The binder in this run covered a surface of the bacterial enamine deaminase RidA formed by two helices and the loops beside them. Small and medium-sized nonpolar side chains lie there among many charged ones, most of them acidic.

Target sequence: MTVRELIIPPTMQRIVERAGYVPAVKVGSIVFCAGQVGRTVDLELIADPEAQFLACWENLRVVLEAAGCAFEDVVDMTTYHVQMSTHMPIFREVKNRVFPRGTCAWTSIGVTELAHPGLLVEIKCVAVKRDAAATEASANC

Starting binder, a 76-residue minibinder: MSESEKNLKTLVDFVSIMFRKRQLDEKELEEFEKKVKELNKEELVKYIEEIMKKHVKDPGILFIFSRLVKKYLSSD

Backbone model:
């Protein structure tokens, strides 16, 4: 029997009410995250690409933290990019500064457009929450 | 909207994200919004940098943020 836990950070309640999807669903230790984009808590576009990418990572971090996870717990990630050849250098630079290197299976894909005009990236991922008891036992060895 | 105004909006939007998404003090957010209206460019940047360093410990976030600040300072 699969028990699902809906992960809805307090600052993302408006998304659920307006769009009808949840930021993440947790099944056992596995966290399935909806795609995150670079918008404010009021769902306003952040037009500057570098700031939009940073905001996108922060939006994802908020969801992961609400599920008891960190970026280090992401095992699979797909990123969708508008005008990928133009923006990937800055996206990769931001990622390298805020997201751990070499920790997940990452696919990047160029797309014609995302759900709203001006969005340049959407990040979708799956995380696996680590067992707190196992982590503490290792530290005590 | 001028480049300076666009860059300021970017900074204000990002700081507001950090406050609201990390559930920081609502009174501090209200003061920040007041300061945006009151301070000149140099004063506001100093204020924003102090707030960000106070509340944000991730050096990667602070590094990217500093580049957004420089973009604002260099724009007319």
């Amino acid at each position: 029997m699969t028990v699902r836990e809906l992960i809805i950070p307090p600052t993302m309640q408006r998304i659920v009410e307006r769009a009808g999807y949840v930021p993440a669903v947790k099944v056992g230790s596995i966290v399935f995250c909806a795609g995150q984009v670079g918008r404010t808590v009021d769902l306003e576009l952040i037009a500057d690409p570098e700031a939009q990418f940073l905001a996108c990572w922060e939006n994802l971090r908020v969801v992961l933290e609400a599920a008891g996870c960190a970026f280090e717990d992401v095992v699979d990630m797909t990123t969708y990019h508008v005008q990928m050849s133009t923006h990937m250098p800055i996206f990769r630079e931001v990622k390298n500064r805020v997201f751990p290197r070499g920790t997940c299976a990452w696919t990047s894909i160029g797309v014609t457009e995302l759900a709203h005009p001006g969005l340049l990236v959407e990040i979708k991922c799956v995380a696996v929450k680590r067992d707190a008891a196992a982590t503490e036992a290792s530290a005590n060895c | 909207m001028s480049e300076s105004e666009k860059n300021l909006k970017t900074l204000v939007d990002f700081v507001s994200i950090m406050f609201r998404k990390r559930q920081l003090d609502e009174k501090e957010l209200e003061e920040f919004e007041k300061k945006v209206k009151e301070l000149n460019k140099e004063e506001l940047v100093k204020y924003i940098e102090e707030i960000m360093k106070k509340h944000v410990k991730d050096p990667g976030i602070l590094f990217i943020f500093s580049r957004l600040v420089k973009k604002y300072l260099s724009s007319d």

The binder met the target mainly through its helices 1 and 4. Helix 1 ran from the target's Thr40 and Val41 loop to the helix carrying Leu54, Glu58 and Asn59, while helix 4 reached across Leu54 toward Glu50, Val94 and Arg97. All structures and outcomes here were computed rather than measured, with each effect judged by comparing modelled interfaces. Every swap refers to a binder position and was made on the best design so far.

## Round 1: K21W

Predicted affinity was lower with K21W than for the starting design. Lys21, in helix 1, had rested against the target's Val41 and Asn59 and hydrogen-bonded to the latter. The variant could not be placed reliably, so its contacts are unknown, though a rigid indole may have been too bulky here.

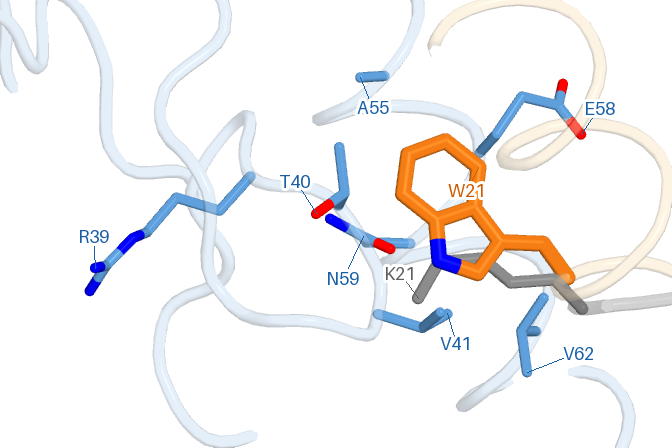
K21W near the target's Val41, Glu58 and Asn59, with the old side chain gray, the new one orange and target residues blue. Only one of the repeated predictions is pictured each time, with dashes for its possible hydrogen bonds; the text follows the consensus of the predictions, so the two can differ.

## Round 2: K21Q/R67P

K21Q/R67P was predicted to impair binding severely, and the model settled on no clear arrangement. Besides replacing Lys21, it removed helix 4's Arg67, which had formed salt bridges with the target's Glu50 and Glu93. Proline has no charge and tends to break helices, making it a suspect, but the swaps were not tested separately.

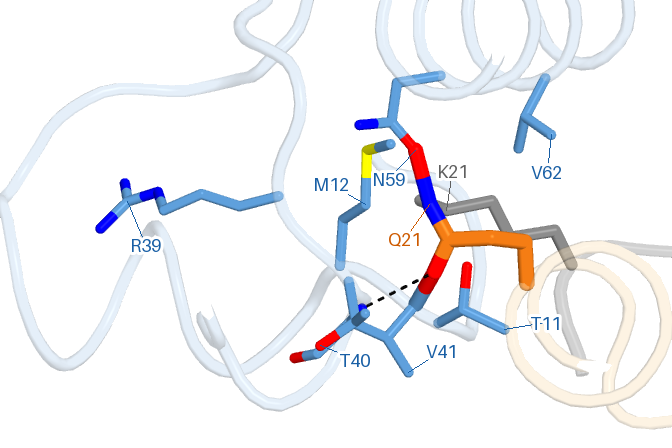
K21Q beside the target's Thr11, Val41 and Asn59.

## Round 3: F63W/K71R

F63W/K71R scored below the starting design. In helix 4, Phe63 had leaned on the target's Arg97, and Lys71 had paired with its Asp48. The variant bound in a different pose, with Trp63 against the target's Thr40, Val41 and Ile46, and Arg71 pairing with its Glu58 and Glu65 near the like-charged Arg61. These new contacts belonged to a rearranged interface, and neither swap could be judged alone.

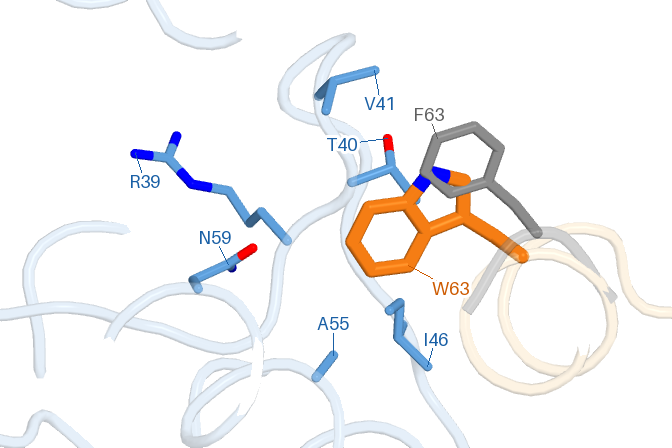
F63W among the target's Thr40, Val41 and Ile46, with the old binder laid onto the new pose.

## Round 4: F63L

With F63L, predicted affinity decreased sharply. A flat aromatic ring can lie along an arginine side chain, and Phe63 may have suited the target's Arg97 in this way. Leucine keeps the hydrophobicity but lacks that face. Its placement was too uncertain to confirm the idea.

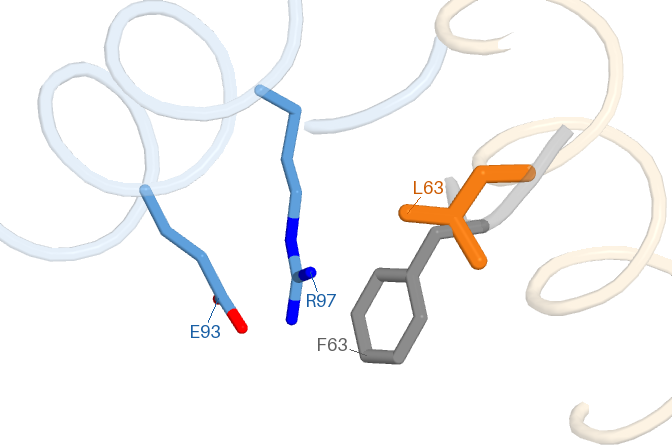
F63L next to the target's Glu93 and Arg97.

## Round 5: R67Y

R67Y was predicted to be strongly deleterious, and it left the binder without a dependable pose. Tyrosine can donate a hydrogen bond but cannot form Arg67's salt bridges to the target's Glu50 and Glu93. Their loss probably outweighed any relief from removing a positive charge near the target's Arg97.

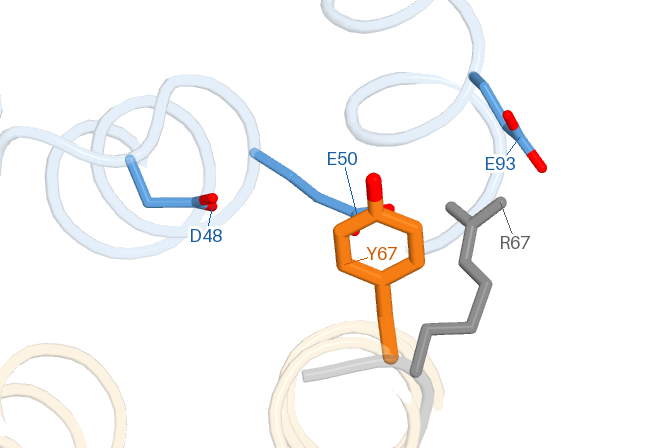
R67Y near the target's Asp48, Glu50 and Glu93, with the variant laid onto the earlier design's pose.

## Round 6: I64A

I64A scored far below the starting design. Ile64, in helix 4, had nestled among the target's Leu54, Val94, Glu50 and Arg97, whose charged side chains also offer nonpolar stems. Alanine's methyl group likely left this space underfilled, although no trustworthy complex emerged to show it.

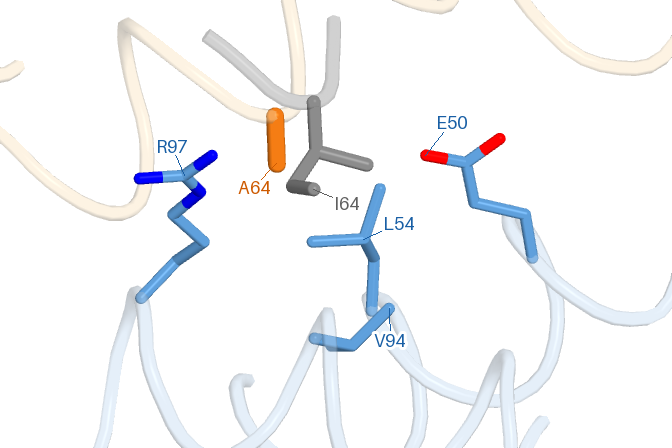
I64A amid the target's Glu50, Leu54, Val94 and Arg97.

## Round 7: K21L/R67K

Predicted affinity was much lower for K21L/R67K. Leucine could not repeat Lys21's side-chain hydrogen bond to the target's Asn59. Lysine at 67 kept the charge but lacked arginine's broad guanidinium group, which may help it span the target's Glu50 and Glu93. With both swaps present and the pose unresolved, the cause remained open.

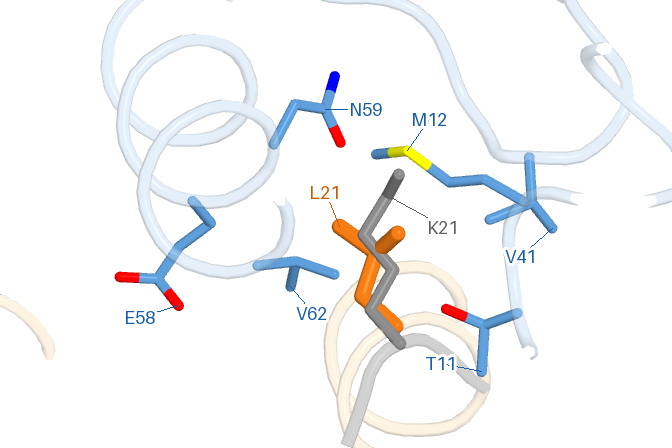
K21L near the target's Val41, Glu58, Asn59 and Val62.

## Round 8: F14Y

F14Y was predicted to impair binding. Tyr14, in helix 1, still touched the target's Leu54, as phenylalanine had. The binder's Lys71 gained a salt bridge to the target's Glu50, but its Met18 left the target's Glu58 and its Asp58 parted from the target's Arg61. The added hydroxyl may have fitted poorly in nonpolar surroundings and nudged the interface.

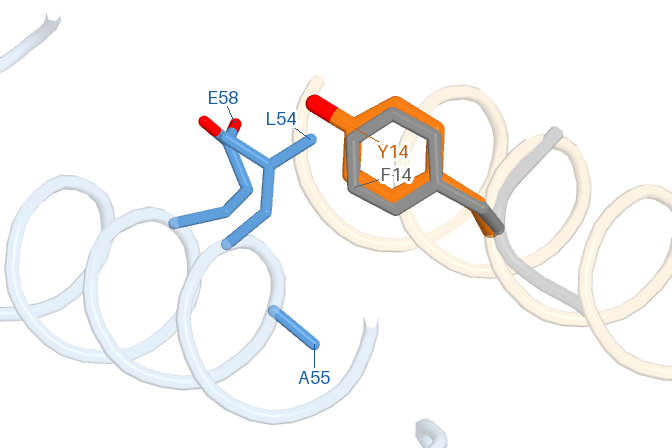
F14Y beside the target's Leu54, Ala55 and Glu58.

## Round 9: I17F

Predicted affinity increased greatly with I17F. Ile17, in helix 1, had touched only the target's Thr40, whereas phenylalanine also reached its Ala55, Glu58 and Asn59. The binder's Phe14 gained contact with Ala55 too, and the binder's Asp13 no longer sat near the like-charged target Glu44. The larger ring apparently filled space between the target's loop and helix. This variant became the best design so far.

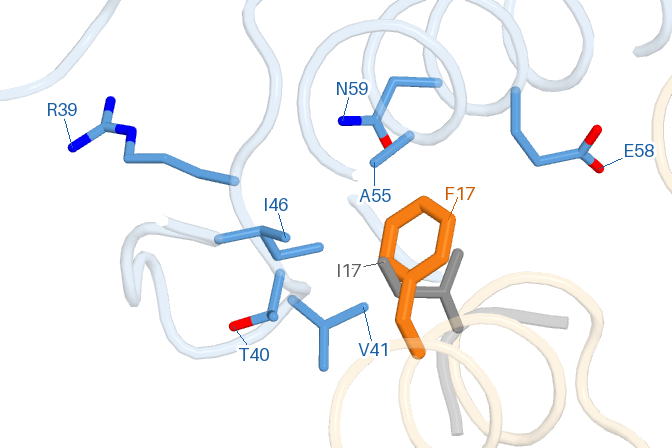
I17F among the target's Thr40, Ala55, Glu58 and Asn59.

## Round 10: T10H/G60P

T10H/G60P scored far below the best design so far. In helix 1, His10 added the target's Ala47 to threonine's contact with Asp48. In helix 4, Pro60 pressed on the target's Arg97 and Val98, which glycine had only grazed. Meanwhile the binder's Phe14 lost the target's Ala55, and its Arg20 and Lys21 lost the target's Val41. Either swap could have caused this shift.

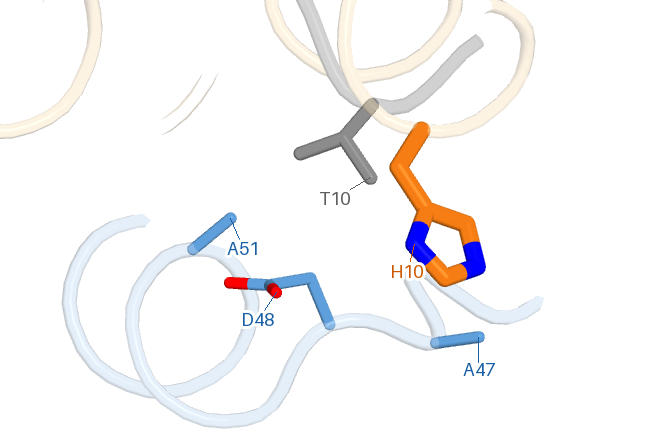
T10H next to the target's Ala47, Asp48 and Ala51.

## Round 11: G60P

G60P alone was predicted to be highly deleterious. Proline again met the target's Arg97 and Val98, while the binder's Ile64 lost Arg97 and its Arg67 lost the salt bridge to the target's Glu93. The ring may have wedged helix 4 away from the surface. Proline was thus sufficient for a large predicted loss, leaving histidine's role in round 10 unknown.

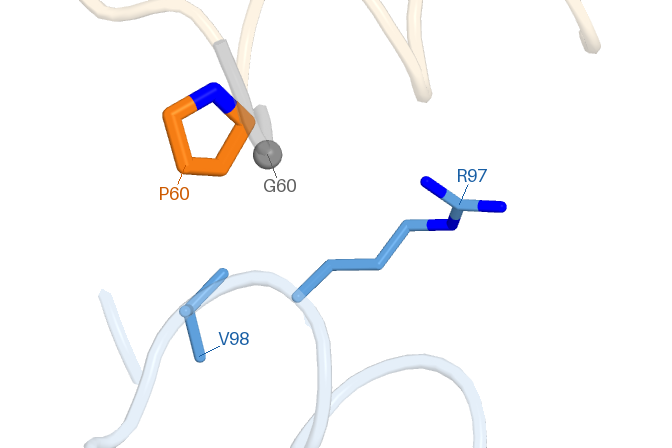
G60P facing the target's Arg97 and Val98.

## Round 12: F17L

Predicted affinity decreased steeply with F17L. Phenylalanine had sat firmly against the target's Thr40, Ala55, Glu58 and Asn59, but leucine merely brushed the site and missed Ala55. The binder's Lys21 also lost its hydrogen bond to Asn59. Together with the original isoleucine, this suggested that the position needed a ring's size and shape as well as hydrophobicity.

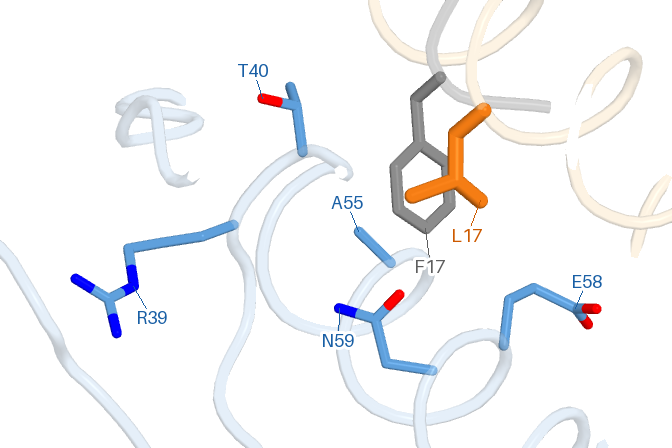
F17L near the target's Arg39, Thr40, Ala55, Glu58 and Asn59.

## Round 13: R22Y

R22Y was predicted to impair binding substantially. In the best design so far, Arg22 of helix 1 formed salt bridges with the target's Glu58 and Glu65. Tyrosine made no lasting contact with the target, so a neutral ring seemed a poor match for this acidic patch.

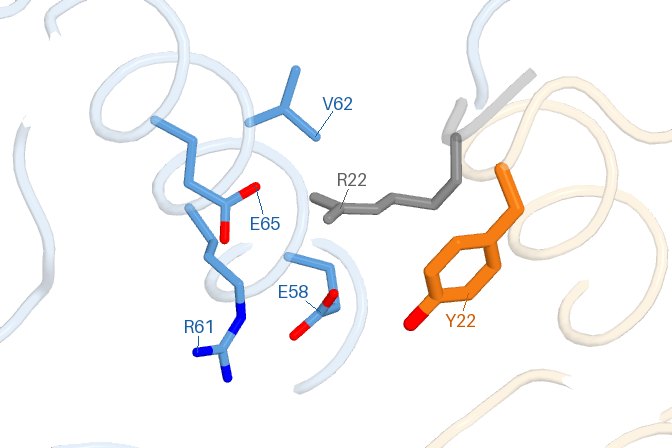
R22Y by the target's Glu58, Arg61, Val62 and Glu65.

## Round 14: D58P

With D58P, predicted affinity was far lower. The binder's Asp58, in the loop before helix 4, had paired with the target's Arg61, and proline found no stable partner. The missing salt bridge was a likely cause, though proline may also have constrained the loop unfavorably.

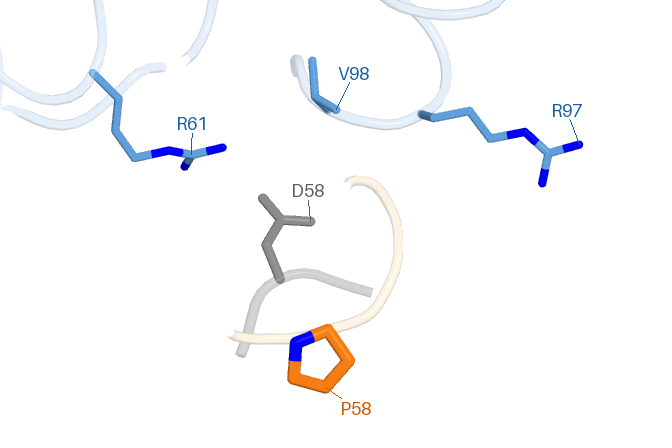
D58P near the target's Arg61, Arg97 and Val98.

## Round 15: G60P/I64V

G60P/I64V scored far below the best design so far. Pro60 once more lay against the target's Arg97 and Val98. Val64 kept isoleucine's contacts with the target's Glu50 and Leu54 and added Ala51, but missed Val94 and Arg97. The binder's Arg22 also lost its salt bridge to the target's Glu58. Since proline alone had a large predicted cost, this said little about valine.

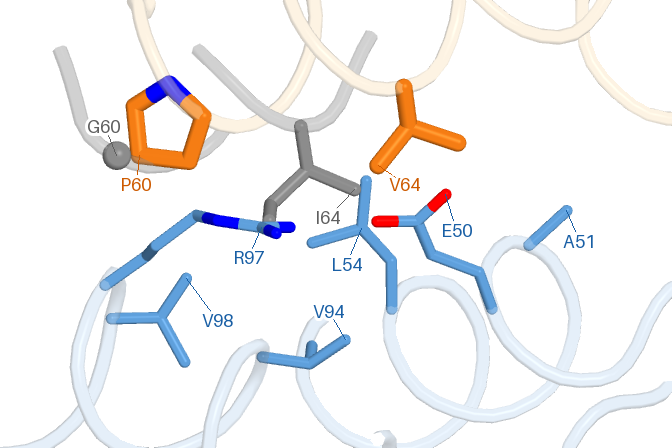
I64V and G60P with the target's Glu50, Leu54, Val94, Arg97 and Val98.

## Round 16: K21L/I64V

Predicted affinity was higher with K21L/I64V, which became the best design so far. Leu21 gave up lysine's hydrogen bond to the target's Asn59, retained its contacts with Val41 and Val62, and added one with Glu58. Its backbone also hydrogen-bonded to the target's Thr11. Val64 kept all of isoleucine's partners, including the target's Val94 and Arg97.

A nonpolar side chain plausibly suited the space between the target's Val41 and Val62, but neither swap could take sole credit. Both had appeared earlier in pairs that scored far lower, K21L before Phe17 was present, so a pair's result need not hold for each member.

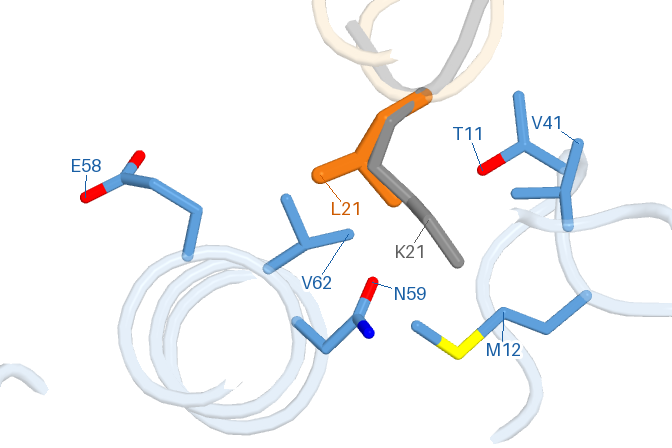
K21L among the target's Thr11, Val41, Glu58 and Val62.

## Round 17: L68K

L68K was predicted to be strongly deleterious. Leu68, in helix 4, had covered the target's Glu50 and Ala51. Lysine formed salt bridges with the target's Asp48 and Glu50 instead, while the binder's Val64 lost the target's Val94 and its Ile61 lost the target's Glu58. Salt bridges must pay for displacing water, and these apparently did not make up for the lost packing.

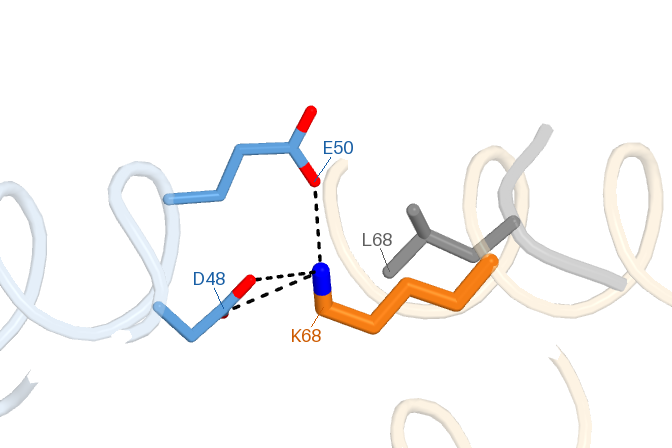
L68K beside the target's Asp48 and Glu50, with the old binder laid onto the new pose.

## Round 18: D58E/K71A

Predicted affinity decreased markedly with D58E/K71A. The salt bridges from the binder's Asp58 to the target's Arg61 and from its Lys71 to the target's Asp48 both vanished, as did Leu21's backbone bond to the target's Thr11. Glutamate kept the charge yet held no steady contact, hinting that length mattered too. The cost could not be divided between the swaps.

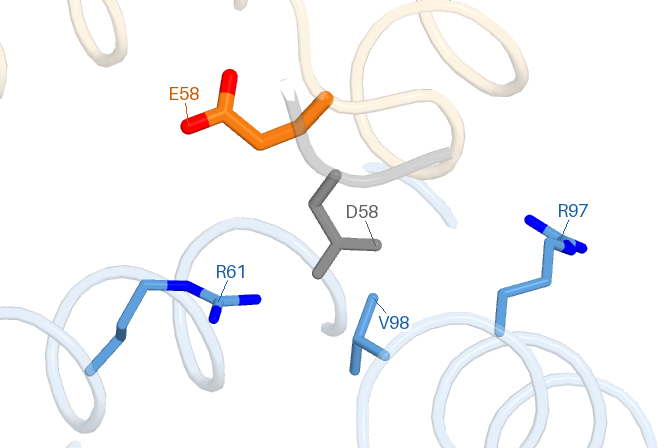
D58E near the target's Arg61, Arg97 and Val98.

## Round 19: L21S/K71N

L21S/K71N scored far below the best design so far. Ser21 touched and hydrogen-bonded to the target's Glu58, but lost leucine's contacts with Val41 and Val62 and the backbone bond to Thr11. Asn71, shorter than lysine and uncharged, did not hold the target's Asp48. Lost packing, the lost charge pair or both could explain the result.

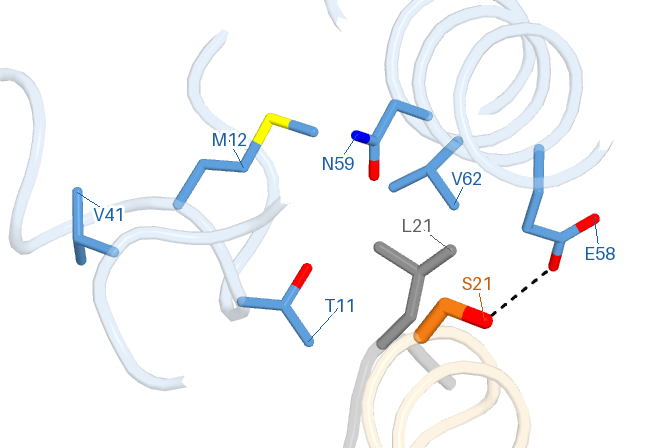
L21S near the target's Thr11, Val41, Glu58 and Val62.

## What the predictions favor

The best design overall came from round 16 and carried I17F/K21L/I64V. Its interface was modelled with confidence, and its predicted affinity was much higher than that of the starting design.

Final sequence: MSESEKNLKTLVDFVSFMFRLRQLDEKELEEFEKKVKELNKEELVKYIEEIMKKHVKDPGILFVFSRLVKKYLSSD

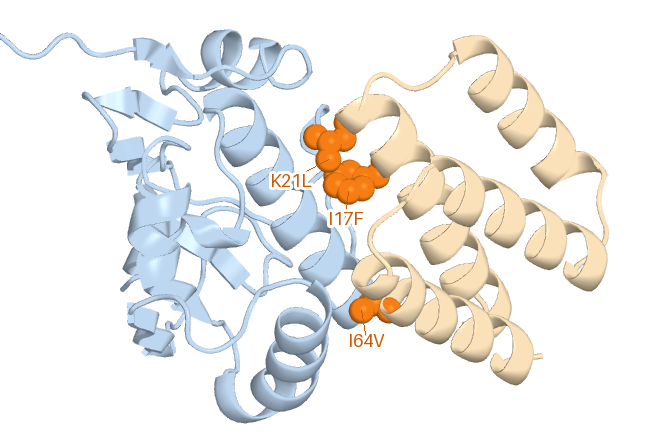
The whole final complex, with the target pale blue, the binder pale orange and the side chains that differ from the start as orange spheres.

Against RidA, the predictions favor a nonpolar center. The clearest preference is for phenylalanine at binder position 17, between the target's Thr40 loop and the helix bearing Ala55 and Asn59. They also favor Phe14 on the target's Leu54, Phe63 on its Arg97 and Leu68 over its Ala51. Position 64 appears to need a branched hydrophobic side chain, valine or isoleucine, to reach the target's Leu54 and Val94. Leucine suits position 21, by the target's Val41 and Val62, though that evidence comes only from its pairing with Val64.

Around this center, the predictions favor complementary charges: binder Arg22 for the target's Glu58 and Glu65, Arg67 for its Glu50 and Glu93, and Asp58 for its Arg61. Binder Lys71 opposite the target's Asp48 fits the pattern, but was never changed alone. They argue against proline at binder positions 58 and 60, a hydroxyl on the ring at 14, leucine in place of the rings at 17 and 63, tryptophan at 21, alanine at 64, tyrosine at 22 or 67, and trading the packing at 68 for extra salt bridges.